# Reshaping a minibinder against a RelE/ParE toxin

The target is a type II toxin-antitoxin system RelE/ParE family toxin from Rhodovulum sulfidophilum.

Target sequence: MKIVRTKRYLKDLKRIRATEAEAEAVEQMIATNPEAGDVIQGLRGVRKIRFGLRNKGKSGGGRAIYFLMVNDDVAIMITAYMKKEQSDLTTTQRKAILKMLEDLHDD

Starting minibinder: DEEEEEEKIDEFLEKYKKEAFEFFPDWDISEESLFLLLRLFFRRVRRAIRNGDEELLEDIFNFLALLFGDKDAAYDFLEFLIELVKEFQ

Computed backbone of the complex, before any changes:
């Protein structure tokens, strides 16, 4: 499976101070395991993987990566967040994702 | 019939792969992965144009803006896709 690192994802990794090794470990897990991450309710194809922050303590929380499974061949790395930022996809972003996936997962 | 259509789309898009790649200078993406995305986006834009579905075009734009993190870049790529769809038809 191929990993696509979007411009936004790469900027977010720098902002949350994820090391290249940490990012590569998550990306490799996704590339080798099609069941990686937690499915997001209401957004089929979008998943979230969390990874911890050893040097932040318990109150700092972990970091998360949102990614989109286009098919069995490509995963698009959409964005990355610190848990304490409480960032989430907006309603506009969620709608856009659902429309892009409509033909892939549709019923 | 549908398989033949998909082959014609792939042949068409292959001609524009290098040009499409120029819209992704700050991404870490292979030409193979880019082609898969190009096909995905092309098909969605083509559907929107054929059906007169302005809402779908807006949703495609918003998705591109999310991925690029830059509305101007997303708009430029969407315009490129629209021109490709017009040329294909």
């Amino acid at each position: 499976m191929k990993i696509v690192r979007t411009k936004r994802y790469l900027k977010d990794l720098k902002r949350i101070r994820a090391t290249e090794a940490e990012a590569e470990a998550v990306e490799q897990m996704i590339a080798t395991n099609p069941e990686a991450g937690d499915v997001i309710q209401g957004l089929r194809g979008v998943r979230k993987i969390r990874f911890g922050l050893r040097n932040k303590g318990k109150s700092g929380g972990g970091r998360a990566i949102y990614f989109l499974m286009v098919n069995d061949d490509v995963a698009i790395m959409i964005t990355a967040y610190m848990k304490k930022e409480q960032s989430d996809l907006t309603t506009t972003q969620r709608k856009a994702i659902l429309k892009m996936l409509e033909d892939l997962h549709d019923d | 019939d549908e398989e033949e259509e998909e082959e014609k789309i792939d042949e068409f898009l292959e001609k524009y792969k290098k040009e499409a790649f120029e819209f992704f200078p700050d991404w870490d993406i292979s030409e193979e992965s880019l082609f898969l995305l190009l096909r995905l986006f092309f098909r969605r834009v083509r559907r929107a144009i054929r059906n007169g579905d302005e809402e779908l075009l807006e949703d495609i734009f918003n998705f591109l803006a999310l991925l690029f993190g830059d509305k101007d870049a997303a708009y430029d790529f969407l315009e490129f896709l629209i021109e490709l769809v017009k040329e294909f038809q």

All structures and binding outcomes here come from computation, not measurement.

## The loop and central helices

The first candidate is W27H+R44N+F63M+F68D. In the starting binder, our reference, Trp27 lies against target Val4, Thr6 and Lys7, Arg44 engages Met100 and Asp103, Phe63 covers Leu68, Ala96, Ile97 and Met100, and Phe68 grazes Lys7 and Arg8. The candidate comes out behind in the prediction. It has no reliable placement, and the loss of large aromatic surfaces may contribute.

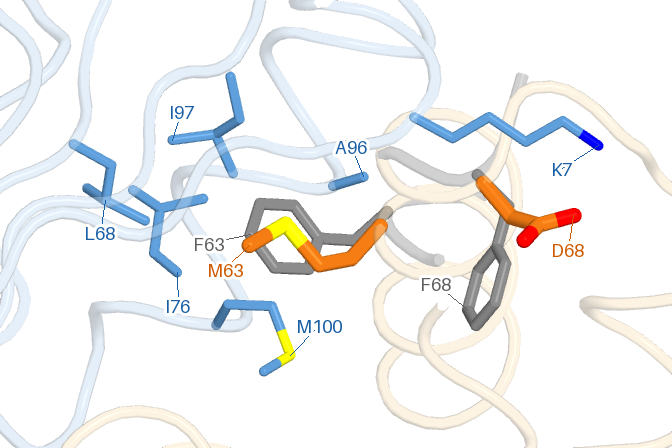
F63M and F68D overlaid on the reference pose near target Lys7, Ile97 and Met100, with old side chains gray, new ones orange and target residues blue. Here and below, any dashes link polar atoms that lie close in one sampled model; the discussion ignores those that don't recur across predictions.

D26E+E32I+L67Q+F68M alters the binder's salt bridges from Asp26 to target Lys7 and from Glu32 to Lys2, along with Leu67, which touches Thr6 and Ile78, and the peripheral Phe68. The calculation strongly disfavors it. Its position is uncertain, and no single change can be blamed.

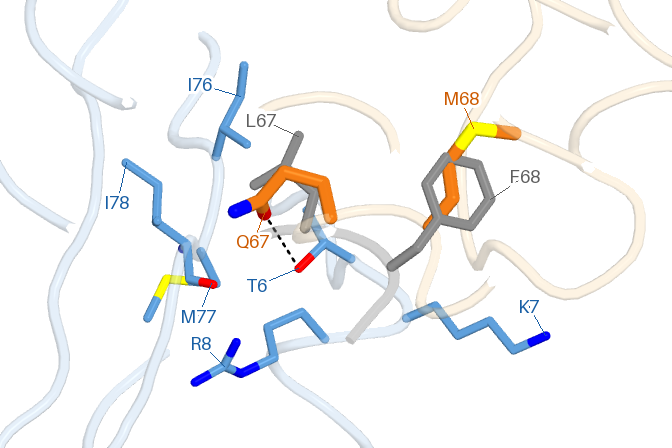
L67Q and F68M near target Thr6, Lys7, Arg8 and Ile78.

In I29K+E32L+R44L+L56M, binder Glu32 and Arg44 change again, together with Ile29, which rests on target Val4, and Leu56, which brushes Lys99. This underperforms badly in silico. No dependable pose emerges; removing salt bridges while putting a charge beside a valine could be costly.

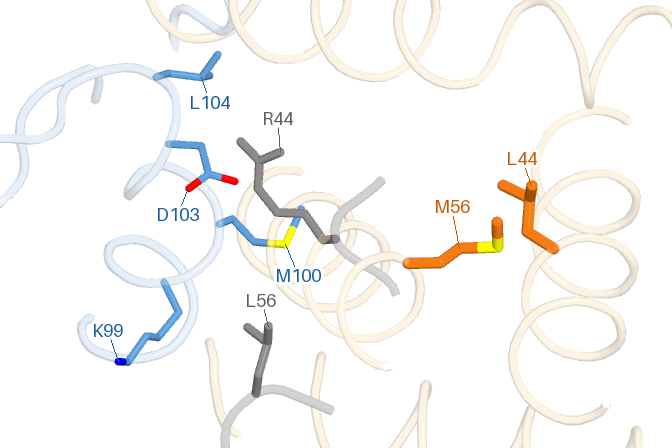
R44L and L56M overlaid on the reference pose near target Lys99, Met100 and Asp103.

R47E+F63H+L67F+F68L replaces binder Arg47, which pairs with target Asp103, and revisits Phe63, Leu67 and Phe68 along the target's largely nonpolar face. The set is predicted to diminish binding sharply. The pose is unresolved, but charge repulsion at Asp103 and a more polar ring near Met100 are plausible causes.

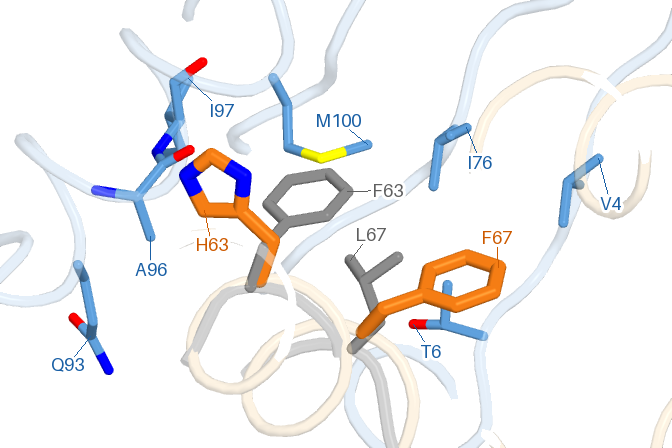
L67F and F63H overlaid on the reference pose near target Thr6, Ile97 and Met100.

## Around Val74, Lys7 and Ile78

L36N changes only the binder leucine that meets target Val74. It falls behind the reference in the prediction. The model cannot place it with confidence, but a polar amide is probably a poor partner for valine's hydrocarbon side chain.

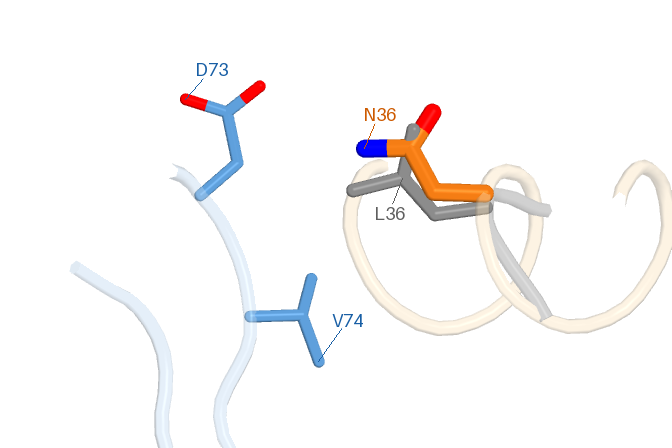
L36N overlaid on the reference pose beside target Asp73 and Val74.

D70L replaces a binder loop aspartate that only skims target Lys7. The calculation disfavors it. No clear pose results, and so slight a contact explains little, although negative charge near the lysine may help.

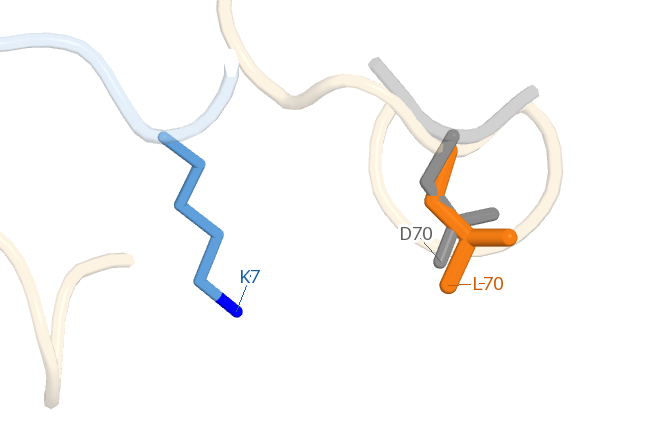
D70L beside target Lys7.

Binder Leu66 nestles among target Arg8, Ile78, Gln93 and Ile97, and L66Y puts a tyrosine there. This candidate underperforms in silico. Its placement is unreliable; the larger ring may not fit the space.

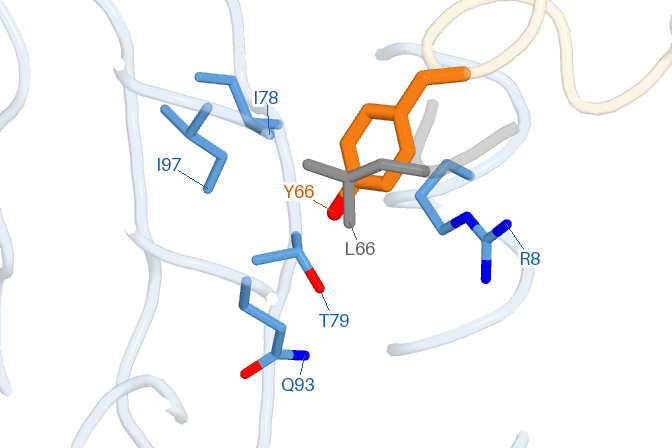
L66Y among target Arg8, Ile78, Gln93 and Ile97.

L66I offers the same target residues an isomer of leucine. It is predicted to diminish binding. Again the pose is uncertain. Since neither tyrosine nor isoleucine substitutes well, leucine's shape probably matters beyond its hydrophobicity.

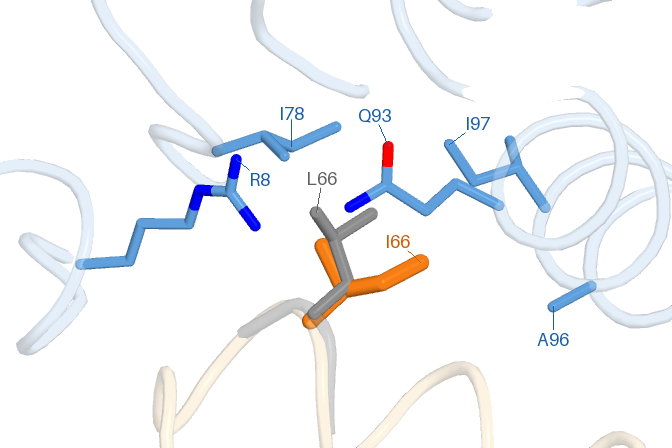
L66I among target Arg8, Ile78, Gln93 and Ile97.

S30V+L37S+L40E+F68M changes binder Leu37, which touches target Ile76, and Leu40, which touches Met100. Ser30 has no lasting contact, and Phe68 is marginal. The candidate comes out far behind in the prediction. It lacks a trustworthy pose, perhaps because polar groups now face nonpolar target side chains.

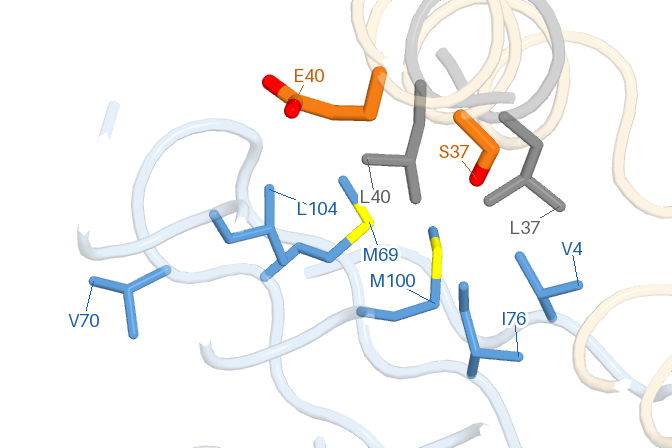
L40E and L37S near target Met69, Ile76 and Met100.

## The target's first strand

D28E lengthens a binder residue that holds target Arg5 through both a backbone hydrogen bond and a salt bridge. The calculation strongly favors it, and it becomes the reference. Glu28 keeps both interactions and also reaches Leu10, so the extra methylene seems to add packing while preserving the charge pair. Elsewhere, binder Ile60 gains target Met100, while Leu66 loses Arg8 and Leu67 loses Thr6.

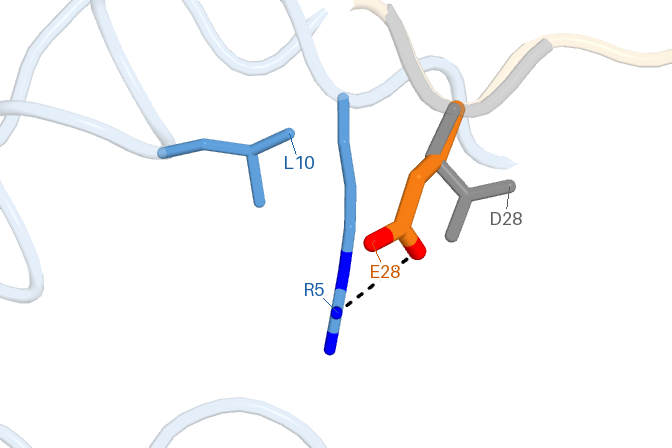
D28E beside target Arg5 and Leu10.

E32D shortens the binder glutamate paired with target Lys2. Predicted binding is about the same, so the reference keeps Glu32. The salt bridge survives, suggesting that either length serves, although binder Leu36 loses contact with target Val74.

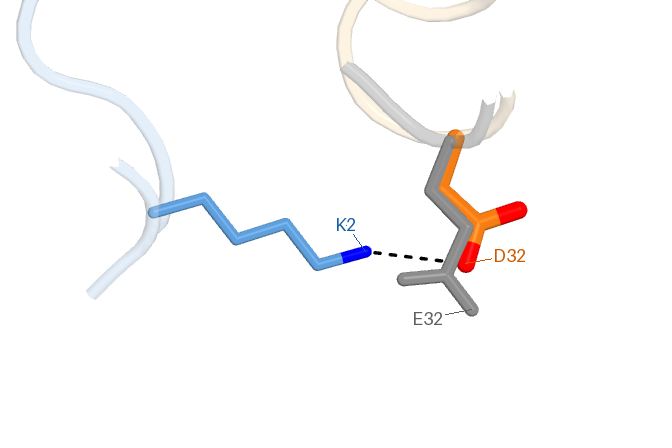
E32D beside target Lys2.

## The Met100 helix and its surroundings

R44Y+R47H+I60W+F63I alters binder Arg44, Ile60 and Phe63, which all touch target Met100, and Arg47, now paired with Glu102 and Asp103. It underperforms by a wide margin in silico. With no credible pose, crowding around Met100 and lost charge pairing remain only possible explanations.

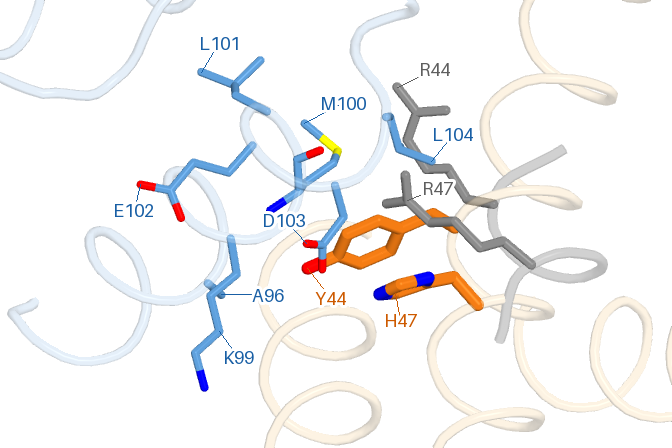
R44Y and R47H near target Met100, Glu102 and Asp103.

Next is E32Y+L36V+R44K+D59S. In the reference, Glu32 pairs with target Lys2, Leu36 touches Val74, Arg44 hydrogen-bonds to the Met100 backbone, and Asp59 pairs with Lys95. The combination is predicted to boost binding greatly and is carried forward.

Binder Tyr32 lies against target Lys2 and Val74 and hydrogen-bonds to the Asp72 backbone, while Val36 meets Met69, Asp72 and Val74. Lys44 keeps the backbone bond and forms a salt bridge with Asp103, and Ser59 sits against Ala96 and Lys99. Binder Arg39 also gains a salt bridge with target Asp72. A closer fit around Asp72 may outweigh the lost Lys2 and Lys95 pairs, though no change is isolated.

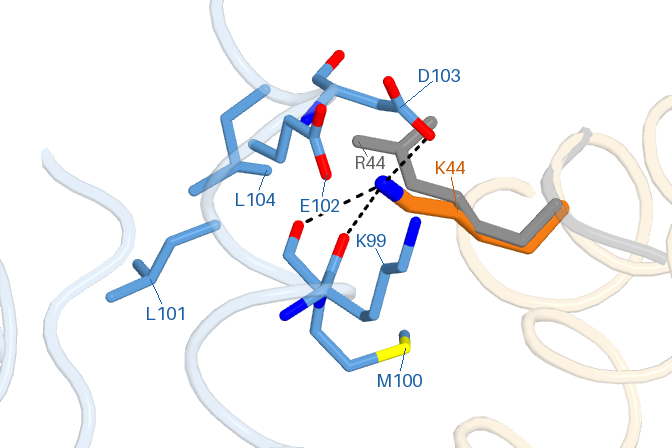
R44K near target Met100 and Asp103.

W27I+S33Q+L56W+S59D changes binder Trp27, which covers target Val4, Thr6 and Lys7; Ser33, which grazes Lys2, Val4 and Val74; and Leu56 and Ser59, both against Lys99. It is heavily disfavored by the calculation. Its placement is uncertain. Losing the tryptophan's broad surface or adding bulk near Lys99 could be responsible.

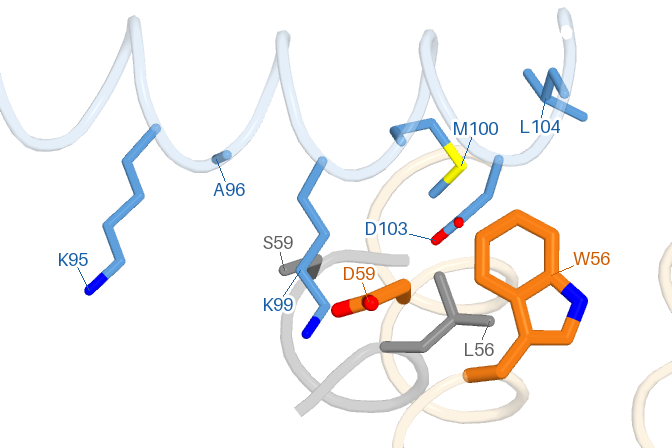
S59D and L56W near target Lys95, Ala96 and Lys99.

In L40F+I60V+N62E+A73E, the outgoing binder residues are Leu40, on target Met69 and Met100; Ile60, just reaching Met100; Asn62, on Thr92; and Ala73, without a steady partner. The candidate outperforms the reference in silico and replaces it.

Binder Phe40 now spans target Phe67, Met69 and Met100, Val60 settles against Met100, Glu62 extends to Ala96, and Glu73 forms a salt bridge with Lys7. Binder Asp53 also pairs with target Lys99, while Lys44 loses Asp103. Fuller nonpolar packing and the new charge pairs probably share the credit.

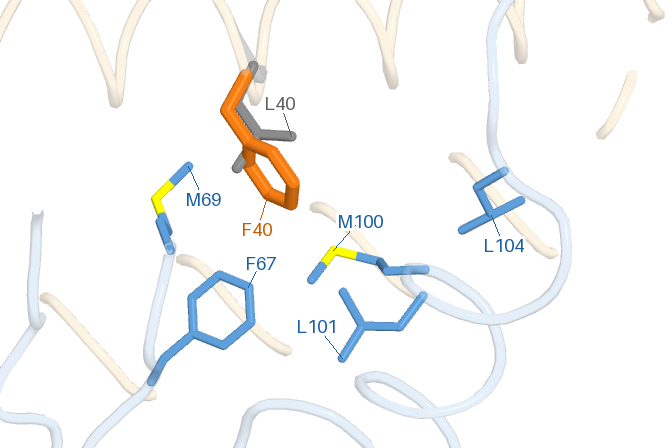
L40F among target Phe67, Met69 and Met100.

R47Y+S59F+L66A+L67Q changes binder Arg47, now on target Leu104; Ser59, on Ala96 and Lys99; Leu66, on Ile78, Leu89 and Gln93; and Leu67, on Thr6 and Ile78 with a backbone bond to Arg8. It comes out far behind in the prediction.

Binder Tyr47 shifts to target Asp103, Phe59 adds Lys95, and Gln67 keeps its predecessor's contacts and hydrogen-bonds to Thr6. Ala66, however, retains only Gln93. That thinner packing may outweigh the additions, consistent with the other Leu66 substitutions.

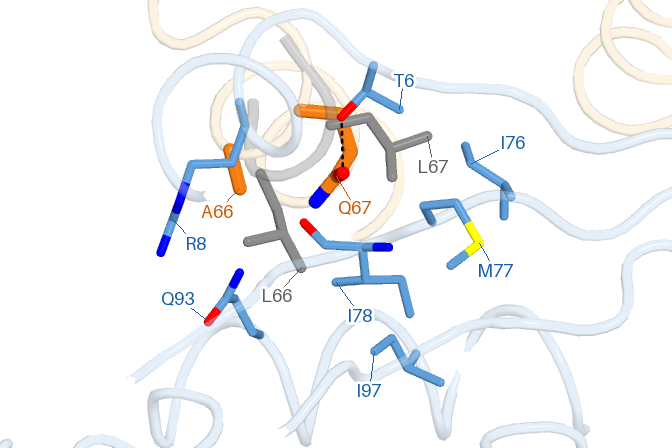
L67Q and L66A near target Thr6, Arg8, Ile78 and Gln93.

F40A+R50V+L56I+E73R replaces binder Phe40, on target Phe67, Met69 and Met100; Arg50, which has no regular partner; Leu56, on Lys99 and Met100; and Glu73, paired with Lys7. It is predicted to diminish binding severely.

Binder Ala40 only brushes target Met69, neither Val50 nor Ile56 holds a contact, and Arg73 brings positive charge close to Lys7. The salt bridge from binder Asp53 to target Lys99 also disappears. Lost packing and repulsion likely act together.

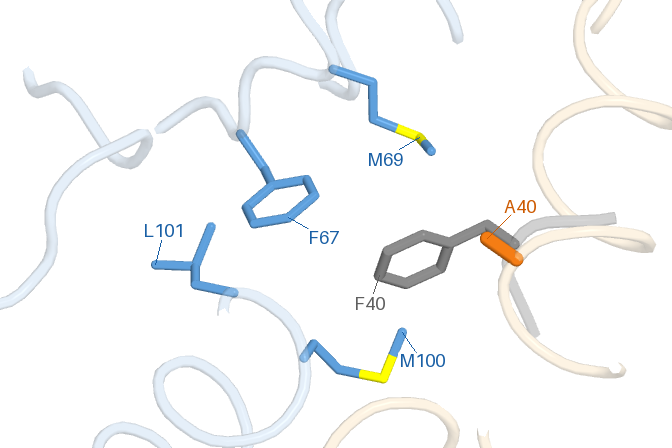
F40A near target Phe67, Met69 and Met100.

## What this target wants from a binder

The best design carries D28E, E32Y+L36V+R44K+D59S and L40F+I60V+N62E+A73E. It comes out far ahead of the start in the prediction, with a confidently modelled interface.

Final sequence: DEEEEEEKIDEFLEKYKKEAFEFFPDWEISEYSLFVLLRFFFRKVRRAIRNGDEELLESVFEFLALLFGDKDEAYDFLEFLIELVKEFQ

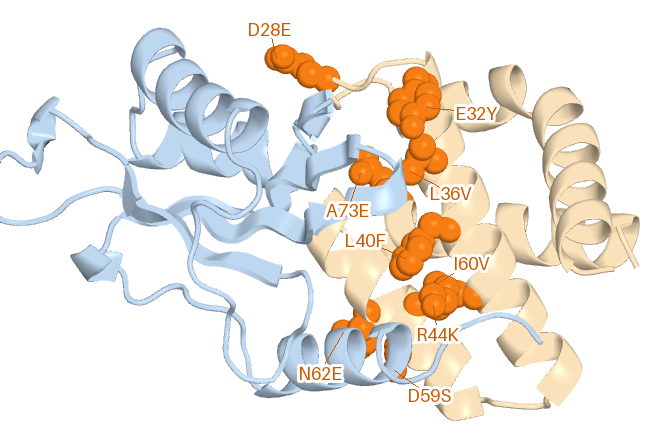
The final complex, with the target pale blue, the binder pale orange and side chains that differ from the start as orange spheres.

The predictions favor a nonpolar center. Binder Phe40 and Phe63 cover target Phe67 and Met100, with Leu56 and Val60 alongside, while Leu37, Leu66 and Leu67 cover Ile76 and Ile78. Near target Val74, the favored design has an aromatic hydrogen-bond donor at binder position 32 and a nonpolar side chain at 36.

Around that center, the calculation favors complementary charge and backbone hydrogen bonds. Binder Glu28 holds target Arg5 beside the broad ring of Trp27, Asp26 and Glu73 pair with Lys7, Asp53 with Lys99, and Arg39 with Asp72, while Lys44 bonds to the Met100 backbone.

Single changes give the firmest guidance: the predictions prefer glutamate to aspartate at binder position 28, leucine to tyrosine or isoleucine at 66, leucine to asparagine at 36, and aspartate to leucine at 70. Combined changes suggest, less certainly, avoiding small or charged residues in the nonpolar center and positive charge beside target Lys7.